# Reviewing a minibinder against a TIGR03792 family protein

The target is a TIGR03792 family protein from the Terrabacteria group, possibly a single domain of it: MSDGFRYTSDERLPVEVLVFDVAPEHVAEFLTVDHEVWTLGEAFIDGADHIPFLSKEVWLDDAHPGRITLTFVWESLDSWQQVGETTLQEALQARFDERFTHPVTLVRAYHEDSNYGIHRWSRFERTD

The starting binder has 64 residues: SLADELDQDFIRYVAKLARLWAKDRPSEVSFEVPFKGNLVLVTVTFDDDAEIVDIEAEIIERLN

Predicted complex (target, then binder):
Amino acid sequence: MSDGFRYTSDERLPVEVLVFDVAPEHVAEFLTVDHEVWTLGEAFIDGADHIPFLSKEVWLDDAHPGRITLTFVWESLDSWQQVGETTLQEALQARFDERFTHPVTLVRAYHEDSNYGIHRWSRFERTD
Amino acid sequence: SLADELDQDFIRYVAKLARLWAKDRPSEVSFEVPFKGNLVLVTVTFDDDAEIVDIEAEIIERLN
Repeated sequence: MSDGFRYTSDERLPVEVLVFDVAPEHVAEFLTVDHEVWTLGEAFIDGADHIPFLSKEVWLDDAHPGRITLTFVWESLDSWQQVGETTLQEALQARFDERFTHPVTLVRAYHEDSNYGIHRWSRFERTD
Repeated sequence: SLADELDQDFIRYVAKLARLWAKDRPSEVSFEVPFKGNLVLVTVTFDDDAEIVDIEAEIIERLN
């Protein structure tokens, strides 16, 4: 009986991980604006017939206040490239910057499609 | 060079992203990427037209 979980394996789904630093007192605001502008803006692109990423997660690190990790599992490299189009990225950044006026530093990035990039090989998840 | 060994499409993507997030459109950005068991600090320089004119890389930590 396999009710209540899903396991997929032997995959090569592009993963993107971005690590940012912001002032700790602005993290809650960053999270709200990131969701309302970046997450929704990338999920619901005009003319697209589905969300181009399978998931986006935001992680916080209690040992490093102000450090925010964004993780994506993309549907494909083509989907990632469509979202990465310069005009869209600049429009979303401008909307983000109007609402979040504090400094943001991108401190680290991981991406599939490099010699030491990362990708999702498997996923085991509870479905109930 | 170490910089030449890095995936150029990836580095250019991340550099443009880092510059967009910085808000003041700086002429130089730095970020860390893993490469061949090391953490590498990459520094990318832009000209006045937002074109990349230099990529430098330096190992700053062994990742195990």

The site on the target combines strands (Leu18, Phe20, Leu106 to His111), helices (Trp38, Trp80, Gly84, Gln89, Gln93, Phe96, Asp97) and loops (Phe100 to Val104, Asp113, Tyr116). All structures and binding outcomes here are computed, and none is measured in an assay.

Each variant mutates the parent sequence, meaning the best binder so far. The first parent is the starting binder, which has no reliably predicted pose on the target.

## Arginine in place of Leu20, valine in place of Glu32

The variant with arginine at 20, in the second helix, and valine at 32, in the first strand, is predicted to engage the target less strongly than the parent sequence. Both mutations make the binder more positive, but neither sequence docks convincingly, so no contact explains the loss.

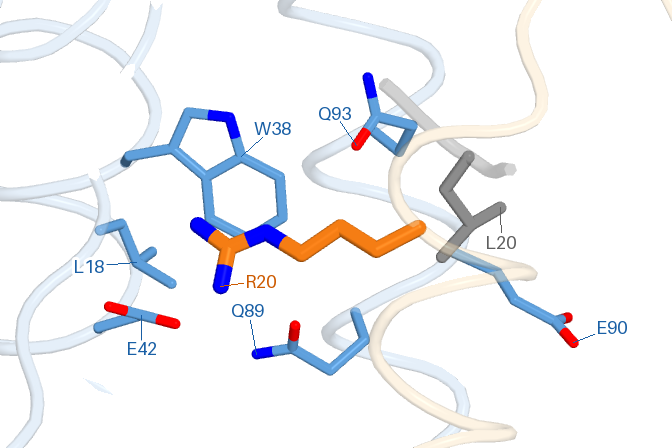
Arginine in place of Leu20 near the target's Trp38, Gln89 and Gln93, with the old side chain gray, the new one orange and target residues blue. These views use one predicted model apiece and draw its polar contacts as dashes; the description keeps to bonds found in a majority of the models.

## Arginine in place of Tyr13

With arginine at 13, predicted binding parallels that of the parent sequence. Exchanging a ring for a positive charge on the second helix leaves the pose unresolved, and the parent stays.

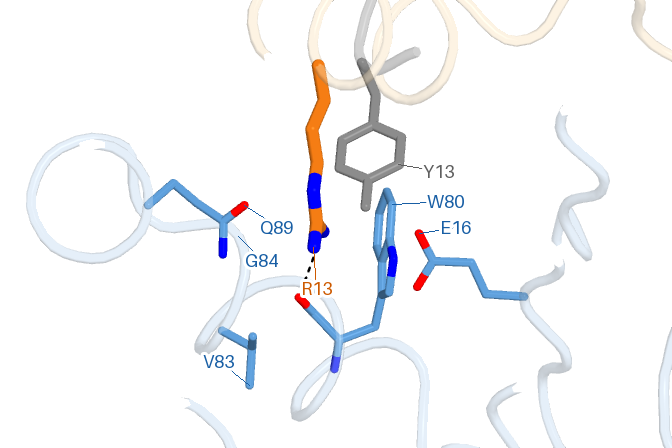
Arginine in place of Tyr13, with the target's Glu16, Trp80 and Gln89.

## Methionine in place of Trp21

Methionine at 21 is a predicted loss for binding. A flexible chain replaces a broad ring on the second helix, though without a dependable pose the cause is uncertain.

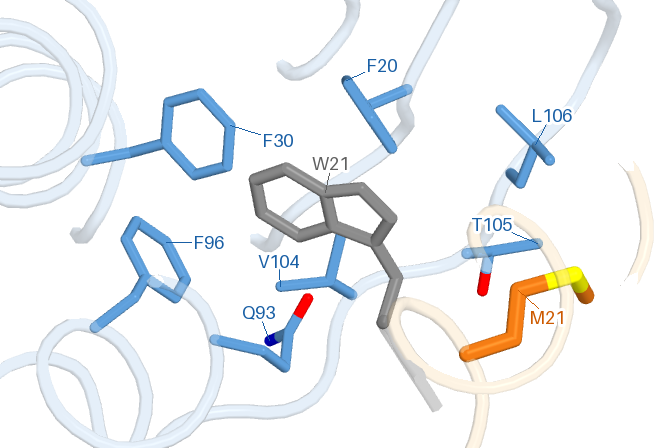
Methionine in place of Trp21, with the target's Phe20, Val104 and Leu106.

## Phenylalanine in place of Leu17, isoleucine in place of Trp21

For phenylalanine at 17 with isoleucine at 21, the computed outcome is negative, and the pose remains unsettled. Both variants lacking Trp21 fall behind, suggesting that its ring matters, although position 17 may contribute here.

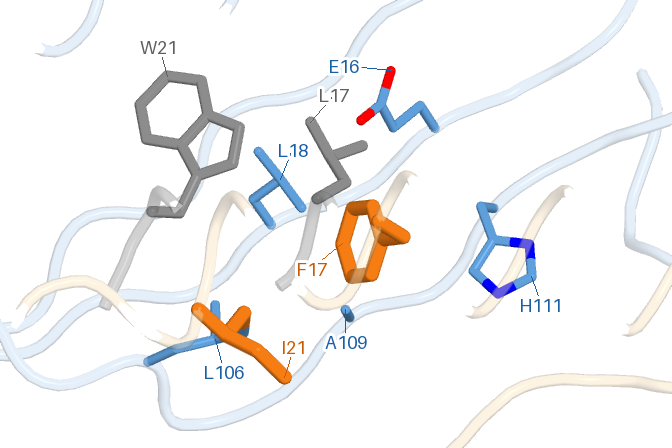
Phenylalanine in place of Leu17 and isoleucine in place of Trp21, with the old binder laid onto the new pose near the target's Leu18, Leu106 and Ala109.

## Lysine in place of Phe10

The variant with lysine at 10, in the second helix, is predicted to engage the target about as strongly as the parent sequence. Neither side chain yields a trustworthy pose, and Phe10 stays.

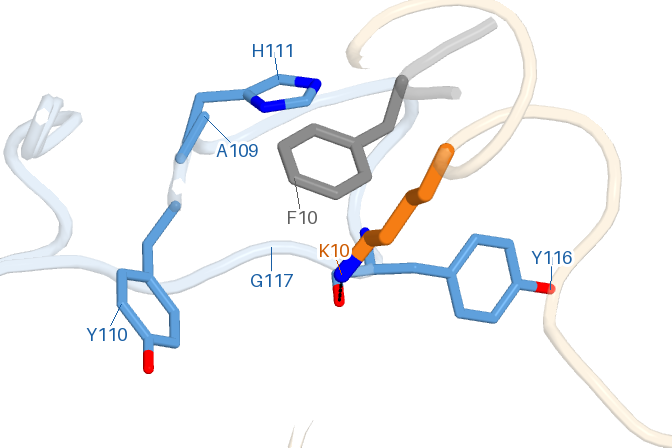
Lysine in place of Phe10, with the target's Ala109, Tyr110 and His111.

## Tryptophan in place of Phe10

With tryptophan at 10, predicted binding far outperforms that of the parent sequence. A credible pose appears, in which Trp10 brushes the target's His111 and Asp113. The larger ring may help seat the helix, though such light contact hardly explains so large a gain. This variant becomes the parent.

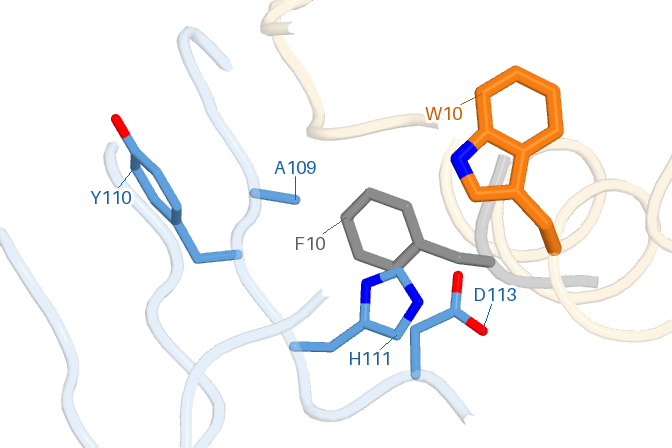
Tryptophan in place of Phe10, with the target's His111 and Asp113.

## Glutamate in place of Leu20

Glutamate at 20 is a large predicted loss. Leu20 rests against the target's Gln89 and Gln93, whereas the variant has no dependable pose. A charged group is probably costly to shield from water here, which would also fit the earlier arginine variant.

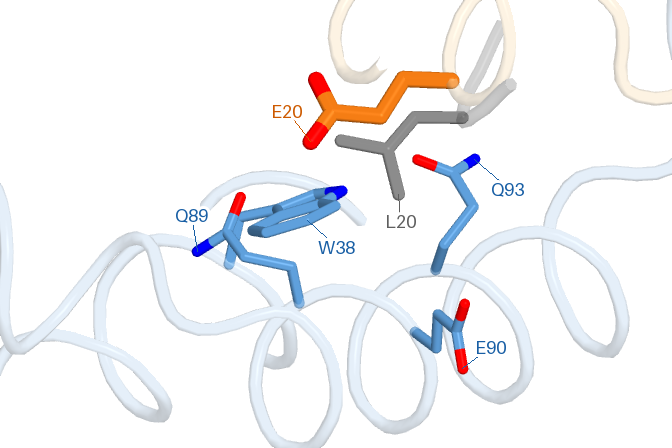
Glutamate in place of Leu20, with the variant laid onto the earlier pose beside the target's Gln89 and Gln93.

## Phenylalanine in place of Tyr13, methionine in place of Leu17

For phenylalanine at 13 with methionine at 17, the computed outcome is negative. Tyr13 hydrogen-bonds to the target's Glu16 and lies against Trp80 and His111, while phenylalanine, lacking the hydroxyl, only grazes Gly84 and Gln89. Residue 17 moves from the target's Leu18 and Leu106 to Trp38.

The pose shifts, with contacts gained and lost elsewhere. The missing hydroxyl is a plausible cause, but the two mutations cannot be separated.

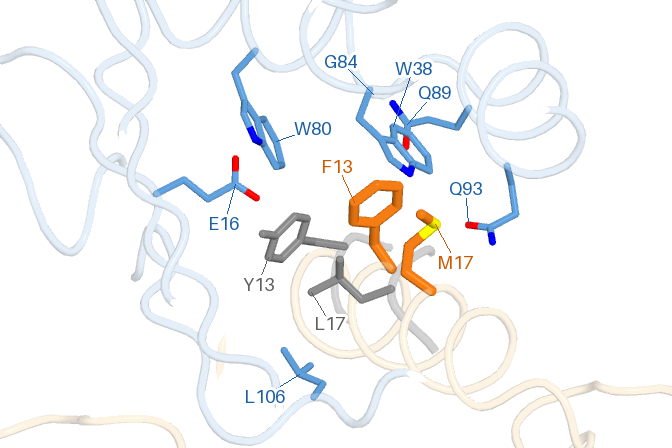
Phenylalanine in place of Tyr13 and methionine in place of Leu17, with the target's Glu16, Trp38, Trp80 and Gln89.

## Lysine in place of Leu17, methionine in place of Leu39

The variant with lysine at 17 and methionine at 39 is predicted to engage the target more strongly than the parent sequence. Lys17 exchanges leucine's hydrophobic packing for hydrogen bonds to the target's Gln89 and Gln93, whose amides suit a long donor. On the second strand, Met39 lies against the target's Arg108, where leucine only skimmed Tyr110.

The pose shifts, and the binder's Tyr13 switches its hydrogen bond from the target's Glu16 to Gln89. Either mutation may drive the gain, and both are carried forward.

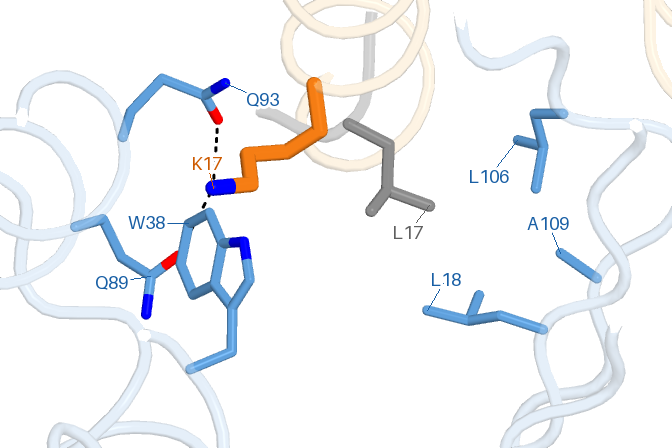
Lysine in place of Leu17, with the target's Leu18, Gln89, Gln93 and Leu106.

## Tyrosine in place of Ala22, lysine in place of Pro34

With tyrosine at 22 and lysine at 34, predicted binding falls far below that of the parent sequence, and the pose becomes unreliable. In the parent, Ala22 on the second helix just reaches the target's Pro103 and Val104, and Pro34 on the first strand sits against Tyr110. Crowding at 22 or lost proline packing could each be responsible.

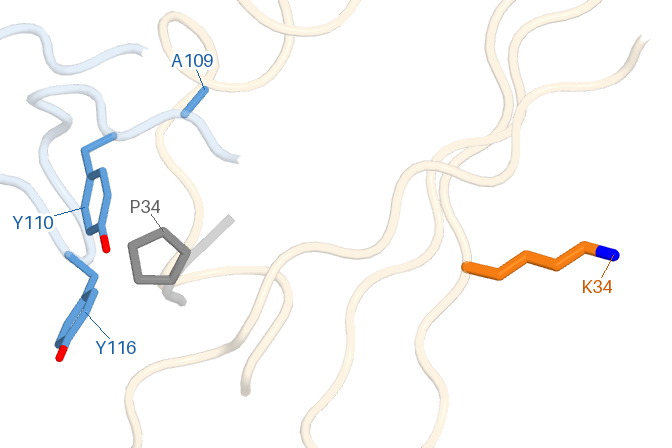
Lysine in place of Pro34, with the variant laid onto the earlier pose near the target's Tyr110 and Tyr116.

## Arginine in place of Lys23

Arginine at loop position 23 is a large predicted loss. Lys23 forms a salt bridge with the target's Asp97, hydrogen-bonds to the Phe100 backbone and nestles against Thr101, His102 and Pro103. Arginine keeps the polar links and adds one to the Asp97 backbone, but leaves His102 and Pro103.

The binder also loses hydrogen bonds from Tyr13 to Gln89, Lys17 to Gln93 and the Trp21 backbone to Val104, despite gains elsewhere. The broader head group appears to unseat the helix.

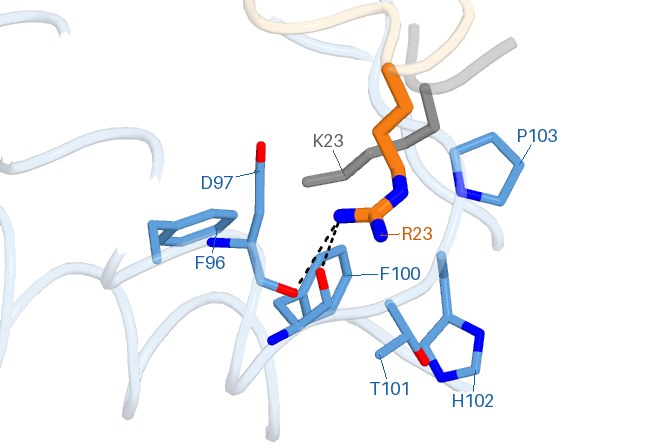
Arginine in place of Lys23, with the target's Asp97 and Phe100 to Pro103.

## Asparagine in place of Ala22

For asparagine at 22, the computed outcome is strongly negative. The light touch on the target's Val104 remains, that on Pro103 goes, and the helix loses the same hydrogen bonds as with Arg23. Taken with the tyrosine variant, this suggests little room beyond alanine.

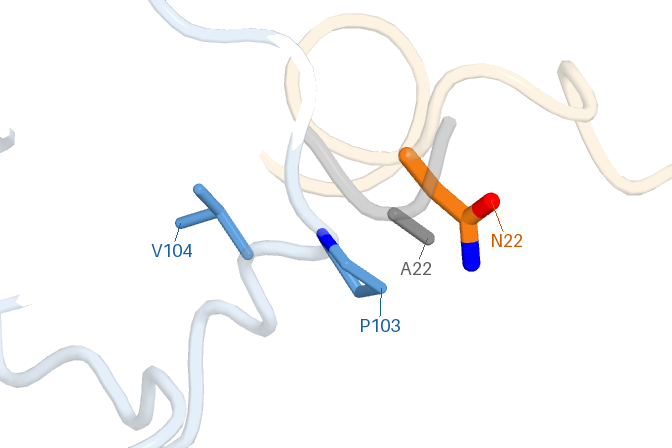
Asparagine in place of Ala22, with the target's Pro103 and Val104.

## Isoleucine in place of Leu6, aspartate in place of Asn38

The variant with isoleucine at 6, in the first helix, and aspartate at 38, in the second strand, is predicted to engage the target more strongly than the parent sequence. Neither position holds a steady contact before or after. The binder's Asp7 no longer sits close to the target's Asp113, so relief of charge repulsion may explain the gain. Both mutations join the parent.

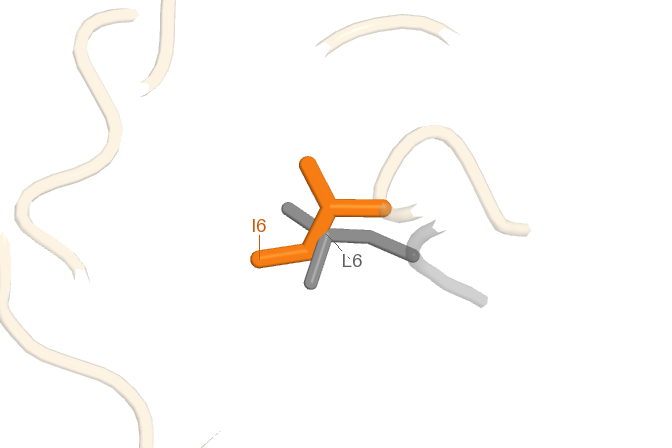
Isoleucine in place of Leu6, with no target residue close enough to draw.

## Threonine in place of Val53

With threonine at 53, predicted binding parallels that of the parent sequence. The two side chains are similar in shape, and neither makes lasting target contact from the third strand. Val53 stays.

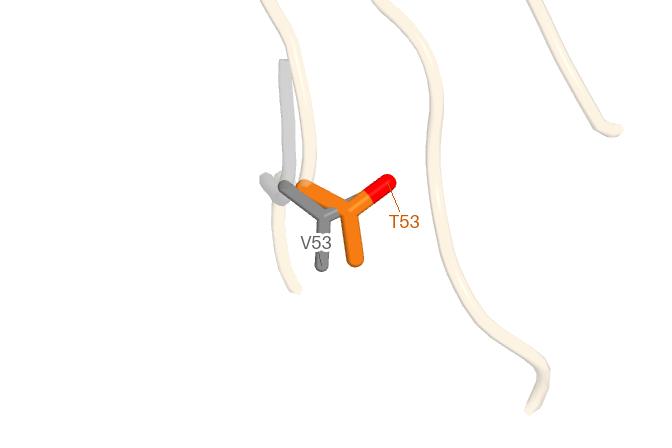
Threonine in place of Val53, with no target residue close enough to draw.

## Leucine in place of Phe31, glutamine in place of Phe35

Leucine at 31 with glutamine at 35, both on the first strand, is a large predicted loss. Leucine still meets the target's Leu106, but glutamine gives up Phe35's contact with Tyr116. Lost aromatic packing is the likelier cause, though the smaller residue at 31 may also matter.

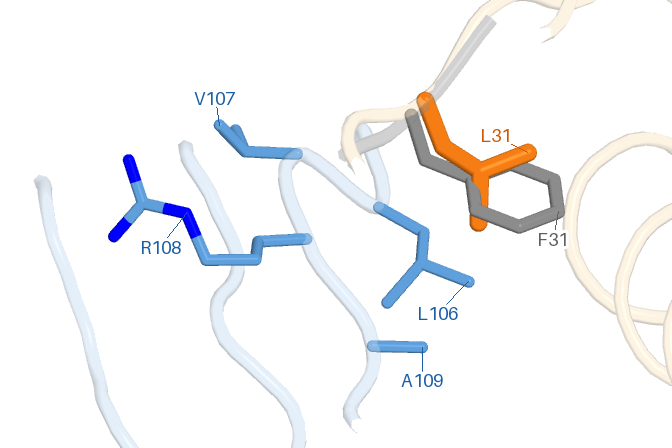
Leucine in place of Phe31, with the target's Leu106 to Ala109.

## Tyrosine in place of Trp10, lysine in place of Glu51

For tyrosine at 10 with lysine at 51, the computed outcome is flat, and the parent stays. Trp10 now rests on the target's Ala109 and His111. Tyrosine keeps His111, trades Ala109 for Trp80 and hydrogen-bonds to Glu16, perhaps compensating for its smaller ring. Loop position 51 makes no steady contact with either charge.

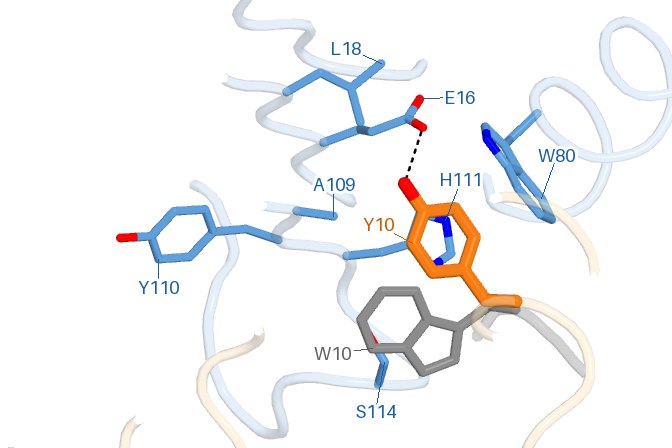
Tyrosine in place of Trp10, with the target's Glu16, Trp80, Ala109 and His111.

## Arginine in place of Gln8, threonine in place of Ala18

The variant with arginine at 8 and threonine at 18 is predicted to engage the target far less strongly than the parent sequence, and has no reliable pose. In the parent, Gln8 reaches from a loop to the target's Tyr116, and Ala18 fits against Leu106. Branched threonine could crowd that fit or weaken the second helix, but arginine may share the blame.

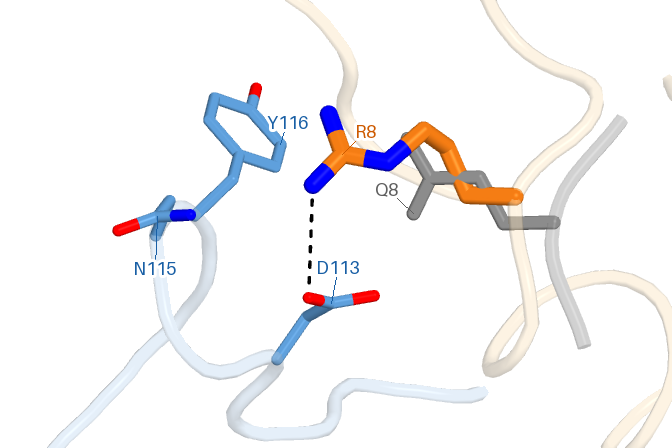
Arginine in place of Gln8, with the target's Asp113, Asn115 and Tyr116.

## Tyrosine in place of Leu20

With tyrosine at 20, predicted binding greatly underperforms that of the parent sequence. Both residues lie against the target's Gln93, and the binder's Trp21 even gains a hydrogen bond to it, so the contacts do not account for the drop.

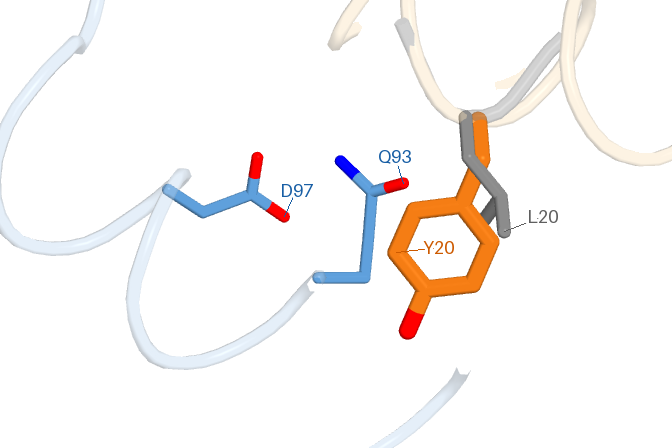
Tyrosine in place of Leu20, with the target's Gln93 and Asp97.

## The resulting design and what the target favors

The best design carries Ile6, Trp10, Lys17, Asp38 and Met39. It has a confidently modelled interface and is predicted to bind far better than the starting binder: SLADEIDQDWIRYVAKKARLWAKDRPSEVSFEVPFKGDMVLVTVTFDDDAEIVDIEAEIIERLN

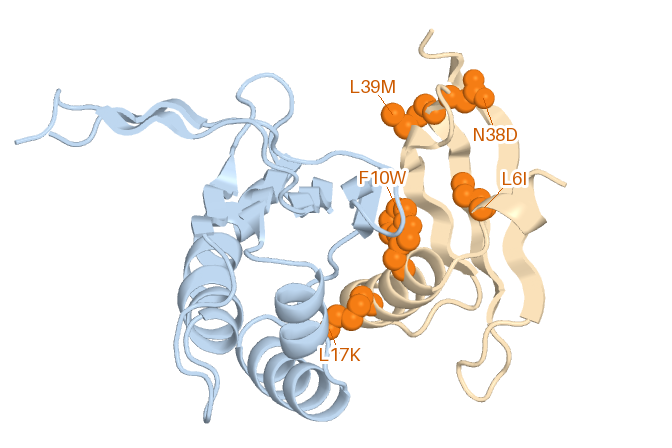
The whole final complex, with the target pale blue, the binder pale orange and side chains that differ from the start as orange spheres.

The predictions favor a binder whose second helix combines aromatic packing with hydrogen-bond donors. Tryptophan at 10 covers the target's Ala109 and His111, with tyrosine a possible alternative. Tyr13 meets the target's Trp80 and Gln89, Lys17 bonds to Gln89 and Gln93, and Trp21 lies against Phe20, Val104 and Leu106. Leucine is favored at 20, alanine at 22 and probably 18, and lysine at 23 beside the target's Asp97.

The binder's first strand pairs with the target's Val107 and Ala109 through the backbone of Glu32, whose side chain forms a salt bridge with Arg108. Around it, the binder's Phe31, Pro34 and Met39 supply nonpolar packing on the target's Leu106, Tyr110 and Arg108, respectively, while Phe35 and Gln8 meet Tyr116. The evidence for these positions comes only from paired mutations.

The predictions argue against charge or a bulky ring at 20, smaller side chains at 21, larger ones at 22, arginine at 23 and, more tentatively, negative charge near the target's Asp113.